The target is a PAS domain-containing protein from Rhodospirillales, and the sequence used may cover only one domain of it. Its site was an exposed β-strand edge, flanked by hydrophobic side chains and rimmed by charged ones.

Target sequence: MQRASNESRRVYEAWLKLRKNGSLPSLADWAAANAVPDLEHCLLVTEILAQPHDYRYLKLGTRAIEVRGHNPTGKTIRDVYQGDALAFVLENYDLAVANPFGIIDFSIEVARDHNFIELETLLLPLANDGRTPSHVLVYGHFLLR

Starting minibinder, 63 residues: MSERARELEEEGKRAIREYAERRGEEDYWIMRLTVLLSPYEVTFDEVLELRDRLVELFEEVVR

Co-folded model of the target and the binder:
């Protein structure tokens, strides 16, 4: 029996612990807590943009960069993705921003010759003022099968 | 356990079975399951358990 998502649970529980009276944690709150330092390399943070509506990569851990094959810091979701992948990623970010407890996404993607990719992505909203989302905290786990 | 977890699992099963019927077509995703988290409707542990069952079903499909 697989325990692959213990890391996602740890990030989620740490984030939940920072909520006070139903408010969202700020990016500063998350940084100050340093609750999951062993997972920092798998985390990333995006900044929510309004005009145009988008998400900009603000900071990525080394593993988050490695799995992407490039360092997207400073680029936006629309810069990095296109087509159906862009639509999917934007939808997930929009859902995470709209839902006070965030989302977790599980996908299985097709690869050639019966190989496939399992992705687990936790997206949690952060709000500088505790109320209006300003950033998204992301934990991703990638498994080539 | 929870009704929400049951609904999510059935959604995932449907996606996997549709893949099995269309195997060999150009699909980008076999399964995409997005869960809106809520401590009051579905626990994180329930979400992980249903994901594990869906992975088991998928492995059965691809042999």

In the starting complex, binder strand 1 paired with the backbone of target Ile104, Phe106 and Ile108. The loop after it lay against target Tyr12 and Phe101, and binder helix 2 ran from target Arg9 to Phe116 and Arg145. All structures and effects on binding described here were computed by prediction, not measured at the bench.

## Round 1: R32L

R32L ranked far worse than the starting design and was dropped. Binder Arg32, on strand 1, had rested against target Phe88, and with leucine there the binder could not be placed reliably. Arginine can lay its long chain and flat charged tip against an aromatic ring while staying hydrated, which a short, branched leucine may be unable to imitate.

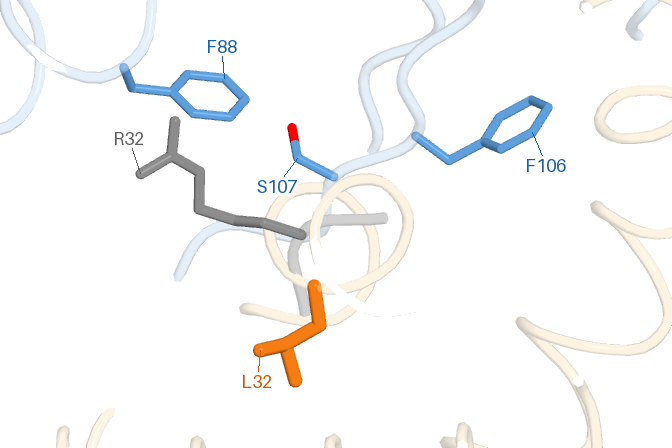
R32L overlaid on the earlier pose near target Phe88, Phe106 and Ser107, with the old side chain gray, the new one orange and target residues blue. These views use one predicted model apiece and draw its polar contacts as dashes; a bond that most other predictions lack is treated as absent in the text.

## Round 2: I30P/V47A/F58L

Predicted affinity increased with I30P/V47A/F58L, which became the working design. In the binder loop before strand 1, Pro30 only grazed target Ile108 and Glu109, where isoleucine had packed. On helix 2, Ala47 still touched target Phe106, while Leu58 kept target Phe116 and exchanged Ile108 for Val110. Binder Leu33 and Leu48 also reached target Phe106. Proline may have stiffened the loop, or alanine allowed closer packing, but their effects were not separated.

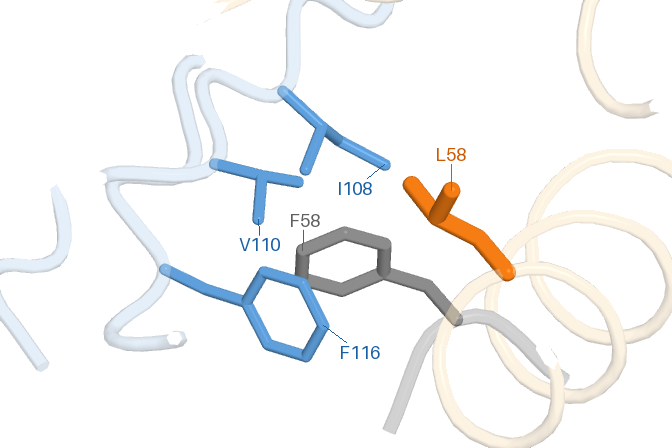
F58L beside target Ile108, Val110 and Phe116.

## Round 3: F44I/V62I

F44I/V62I, at opposite ends of helix 2, scored above the working design and was carried forward. Binder Ile44 retained target Arg9 and Tyr12 but gave up Ser8 and Ile104, and Ile62 retained target Phe116 but left Val110 and His114. On strand 1, Thr34 gained a hydrogen bond to target Asn92, and Val35 settled against target Ile104 and Phe106. Together the substitutions may have seated the strand better.

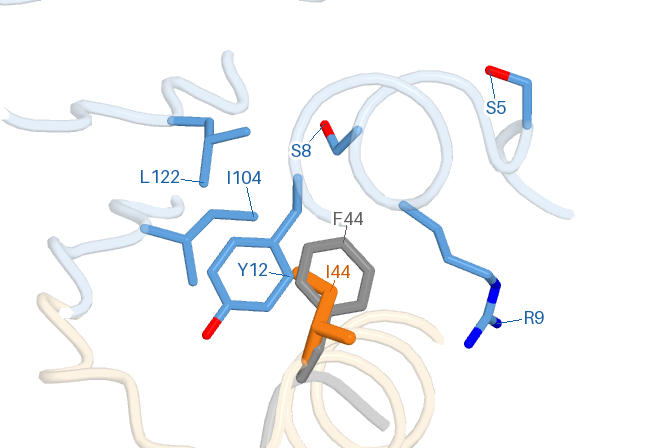
F44I among target Ser8, Arg9, Tyr12 and Ile104.

## Round 4: L36F

L36F was predicted to be neutral, so leucine stayed. Binder Leu36, on strand 1, had touched target Ile103, and the larger ring also reached Leu95 and Asn99. However, the hydrogen bond from binder Thr34 to target Asn92 disappeared, possibly offsetting the added packing.

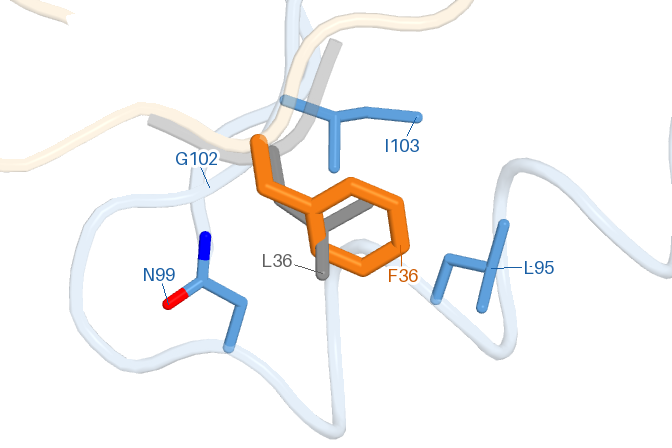
L36F near target Leu95, Asn99 and Ile103.

## Round 5: P39V/L58K

P39V/L58K ranked worse and was set aside. In the loop after strand 1, binder Val39 kept target Phe101 and added Leu16. On helix 2, Lys58 formed a salt bridge with target Glu118 in place of leucine's contacts with Ile108 and Phe116. An exposed ion pair may be poor compensation for nonpolar packing, although losing the rigid proline could also have mattered.

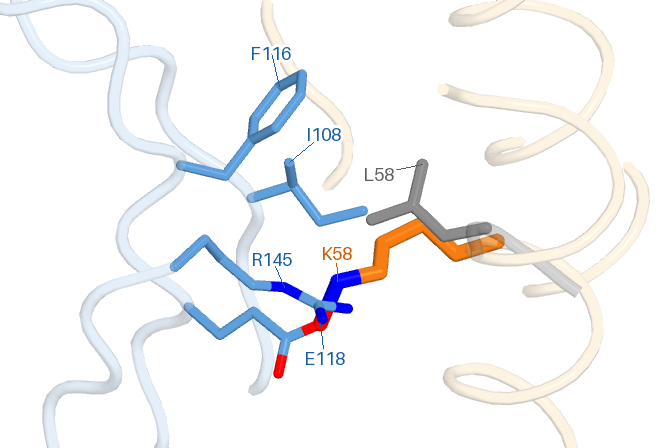
L58K with target Ile108, Phe116, Glu118 and Arg145.

## Round 6: E56D

Predicted affinity was essentially unchanged by E56D, which was not kept. Neither glutamate nor aspartate at this helix 2 position made a lasting contact with the target, so shortening the side chain while keeping its charge probably left the interface undisturbed.

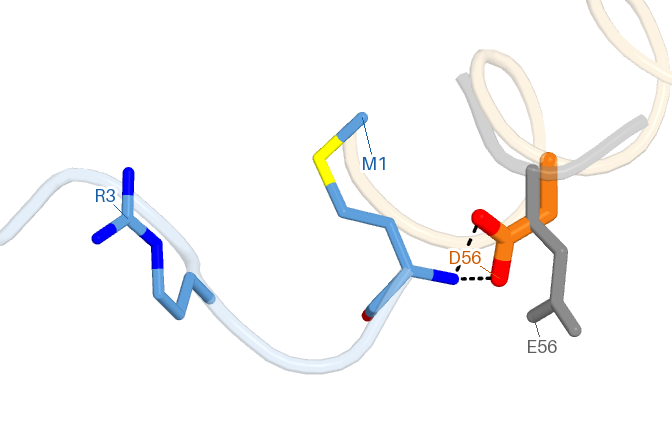
E56D shown with target Met1 and Arg3.

## Round 7: L33Y

L33Y was predicted to diminish binding, and the working design kept leucine. Binder Tyr33 preserved the strand 1 backbone hydrogen bond to target Phe106 and added packing against that residue. Elsewhere, binder Arg23 reached target His114, but binder Arg51 and Leu58 stopped packing against target Glu120 and Ile108, respectively. The bulkier ring may have nudged helix 2 out of position.

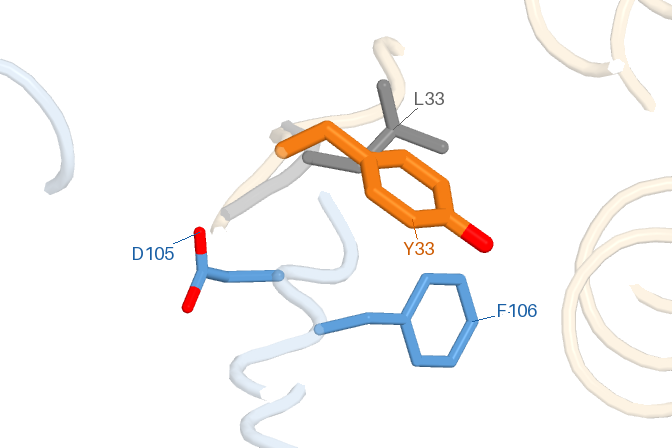
L33Y next to target Asp105 and Phe106.

## Round 8: L58F

L58F, which restored the starting residue, ranked better and entered the working design. Both side chains sat on helix 2 against target Ile108 and Phe116, so the contact partners alone did not explain the gain. A phenyl ring plausibly covered this hydrophobic patch more fully. In hindsight, the gain in round 2 probably came from I30P, V47A or both.

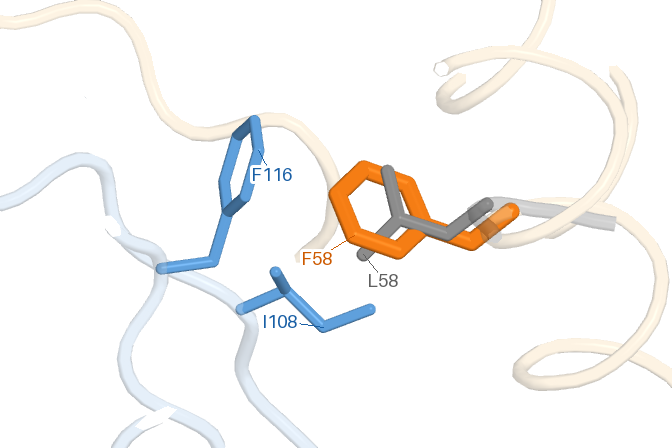
L58F against target Ile108 and Phe116.

## Round 9: F58Y/E59D

With F58Y/E59D, predicted affinity decreased, and neither helix 2 substitution was retained. Binder Tyr58 held on to target Ile108 but lost Phe116, and Asp59 lacked the salt bridge that glutamate had made with target Arg145. Binder Tyr19 and Pro30 also came away from target Phe116. A hydroxyl may fit poorly in this nonpolar cluster, and aspartate may be too short to reach the arginine, but neither was tested alone.

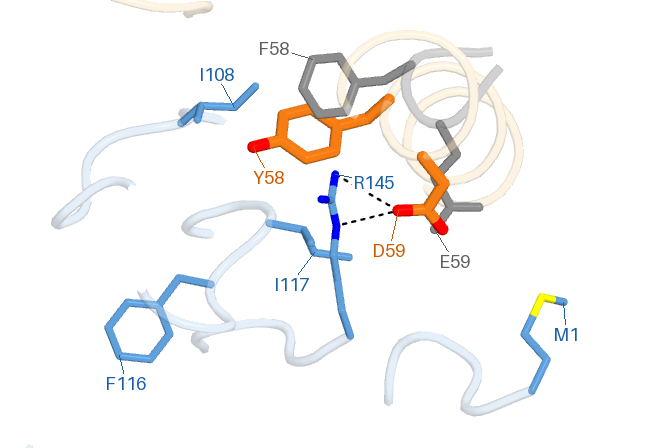
F58Y/E59D with target Ile108, Phe116 and Arg145.

## Round 10: Y28E/R32E/L36E

Y28E/R32E/L36E scored far below the working design and was discarded. Binder loop residue 28 lost its faint contact with target Val110. On strand 1, Glu32 still met target Phe88 and added Ser107, and Glu36 still met target Ile103, but binder Tyr19 and Pro30 lost hydrophobic contacts. The added carboxylates were probably ill suited to a target strand bearing nonpolar side chains and its own acids, Asp105 and Glu109.

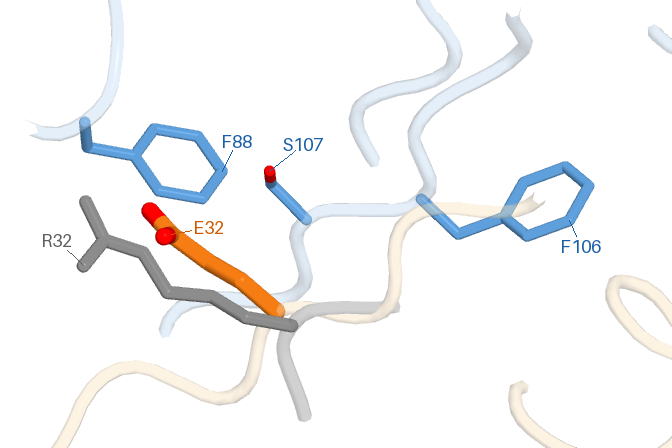
R32E near target Phe88, Phe106 and Ser107.

## Round 11: R32F/L36G

The strand 1 pair R32F/L36G was predicted to be strongly deleterious and went no further. Binder Phe32 kept target Phe88 and added Ser107, whereas Gly36 only brushed target Ile103 and its surroundings. Among other shifts, binder Met31 lost target Phe106 while binder Leu33 gained it. Glycine removes side-chain packing and tends to destabilize strands, so it could have contributed alongside the loss of arginine.

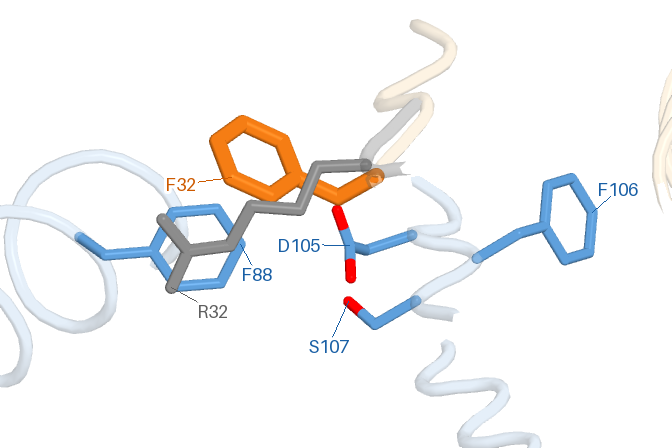
R32F with target Phe88, Asp105, Phe106 and Ser107.

## Round 12: L48F

L48F ranked worse, leaving the working design unchanged. On helix 2, binder Leu48 had touched target Arg9 and Phe106, and phenylalanine extended this to Ser5 and Ile104. Binder Arg32 also gained a salt bridge with target Asp105. Yet binder Pro30 left target Ile108 and Val110, and binder Tyr19 left target Phe116, suggesting that extra bulk here tilted the binder away from that patch.

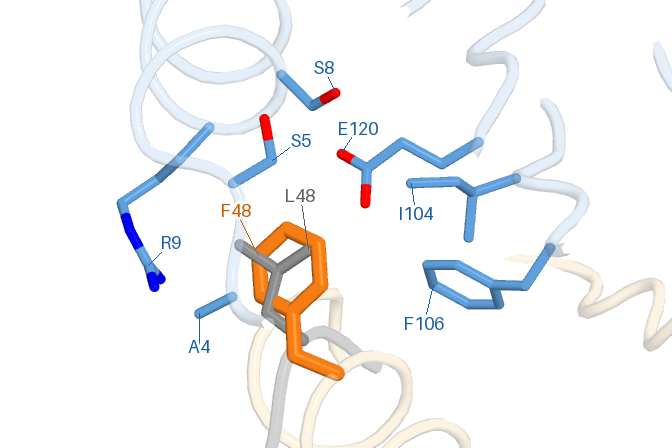
L48F among target Ser5, Arg9, Ile104 and Phe106.

## Round 13: Y19L/R32F

Y19L/R32F was predicted to diminish binding and was not adopted. On helix 1, binder Leu19 touched target Ile108 instead of Val110 and Phe116. On strand 1, Phe32 left target Phe88 for Phe106, Ser107 and Ile108, making a backbone hydrogen bond to Phe106. Binder Pro30 also lost target Val110 and Phe116. Uncovering those residues may have been costly, though the result cannot be assigned to either substitution.

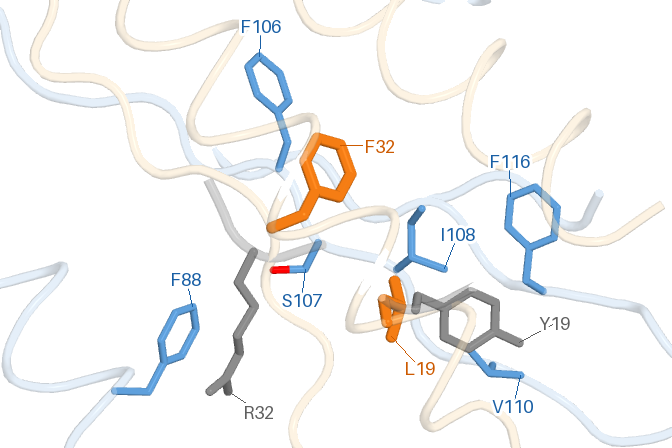
Y19L/R32F with target Phe88, Phe106, Ile108, Val110 and Phe116.

## Round 14: E59G

E59G scored about level with the working design, which kept glutamate. Glycine removed the salt bridge from helix 2 to target Arg145 and made no stable contact of its own. That ion pair therefore appeared to contribute little, making F58Y the likelier cause of the decline in round 9.

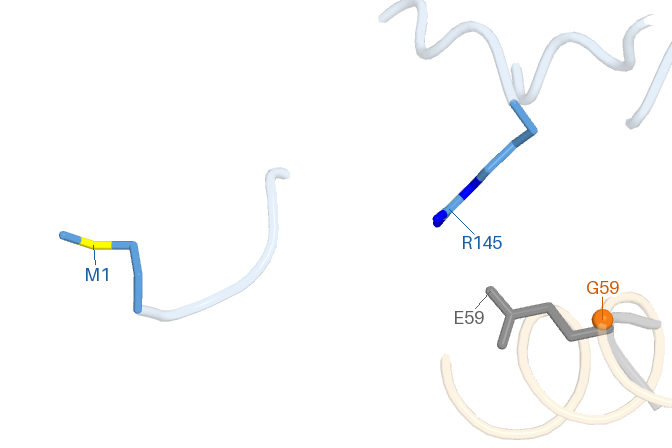
E59G shown with target Met1 and Arg145.

## Round 15: L37D/D45E

Predicted affinity decreased sharply with L37D/D45E, and the pair was dropped. Binder loop residue Leu37 had nestled among target Tyr12, Gly102, Ile103 and Ile104, with its backbone hydrogen-bonded to Asn99 and Gly102. On helix 2, Asp45 had paired with target Arg9. The variant had no dependable bound arrangement, so its contacts could not be read. Placing a charge in leucine's hydrophobic niche seems more disruptive than lengthening an acid, but the two were not tested separately.

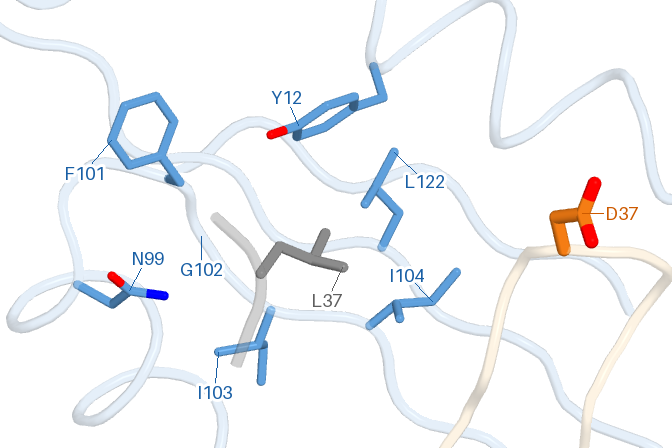
L37D overlaid on the earlier pose among target Tyr12, Asn99, Gly102, Ile103 and Ile104.

## Round 16: P39L/F58S

P39L/F58S ranked far worse and was not carried forward. Binder loop residue Leu39 kept target Phe101 and added Leu16, as valine had. On helix 2, Ser58 scarcely reached target Ile108 and Phe116, and binder Pro30 lost both of them along with Val110. A small polar residue probably left this patch poorly covered, though a cost from replacing Pro39 could not be excluded.

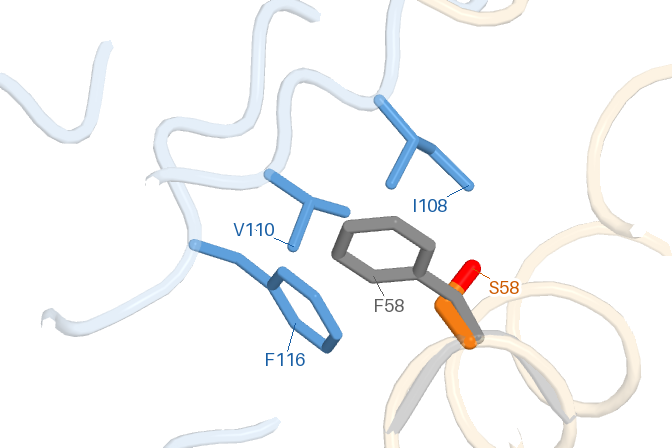
F58S beside target Ile108, Val110 and Phe116.

## The best design

The working design from round 8 was the best overall. It differed from the start by I30P/F44I/V47A/V62I, ranked far better, and had a confidently predicted interface.

Final sequence: MSERARELEEEGKRAIREYAERRGEEDYWPMRLTVLLSPYEVTIDEALELRDRLVELFEEVIR

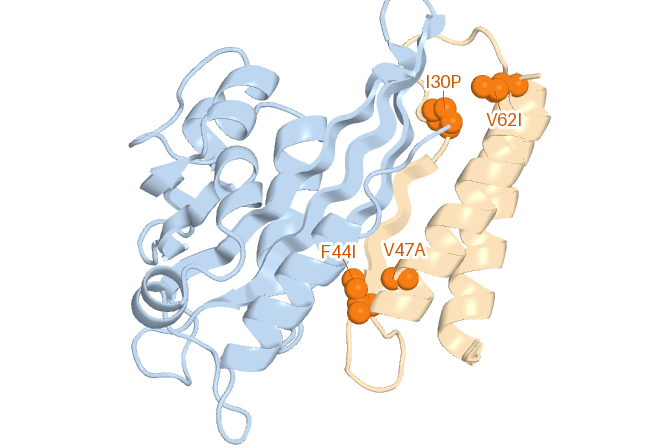
The final complex, with the target pale blue, the binder pale orange and side chains that differ from the start as orange spheres.

## What the target wants from a binder

The predictions favored a binder that extends the target's sheet, with backbone hydrogen bonds from Met31, Leu33, Val35 and Leu37 to target Ile108, Phe106, Ile104 and Gly102. They preferred arginine at binder position 32 beside target Phe88, leucine or phenylalanine at 36, and leucine at 37 in the niche by target Tyr12.

Over target Ile108, Val110 and Phe116, they favored a hydrophobic cluster of binder Tyr19, Pro30, Phe58 and Ile62, with the clearest evidence for phenylalanine at 58. The compact binder residues Ile44 and Ala47 belonged to better-ranked combinations, while positions 56 and 59 each tolerated the single substitution tried.

The predictions disfavored aromatic bulk at binder positions 33 and 48, even when it added local contacts. They also disfavored combinations that put a polar side chain at 58, acids along strand 1 or at 37, or glycine at 36.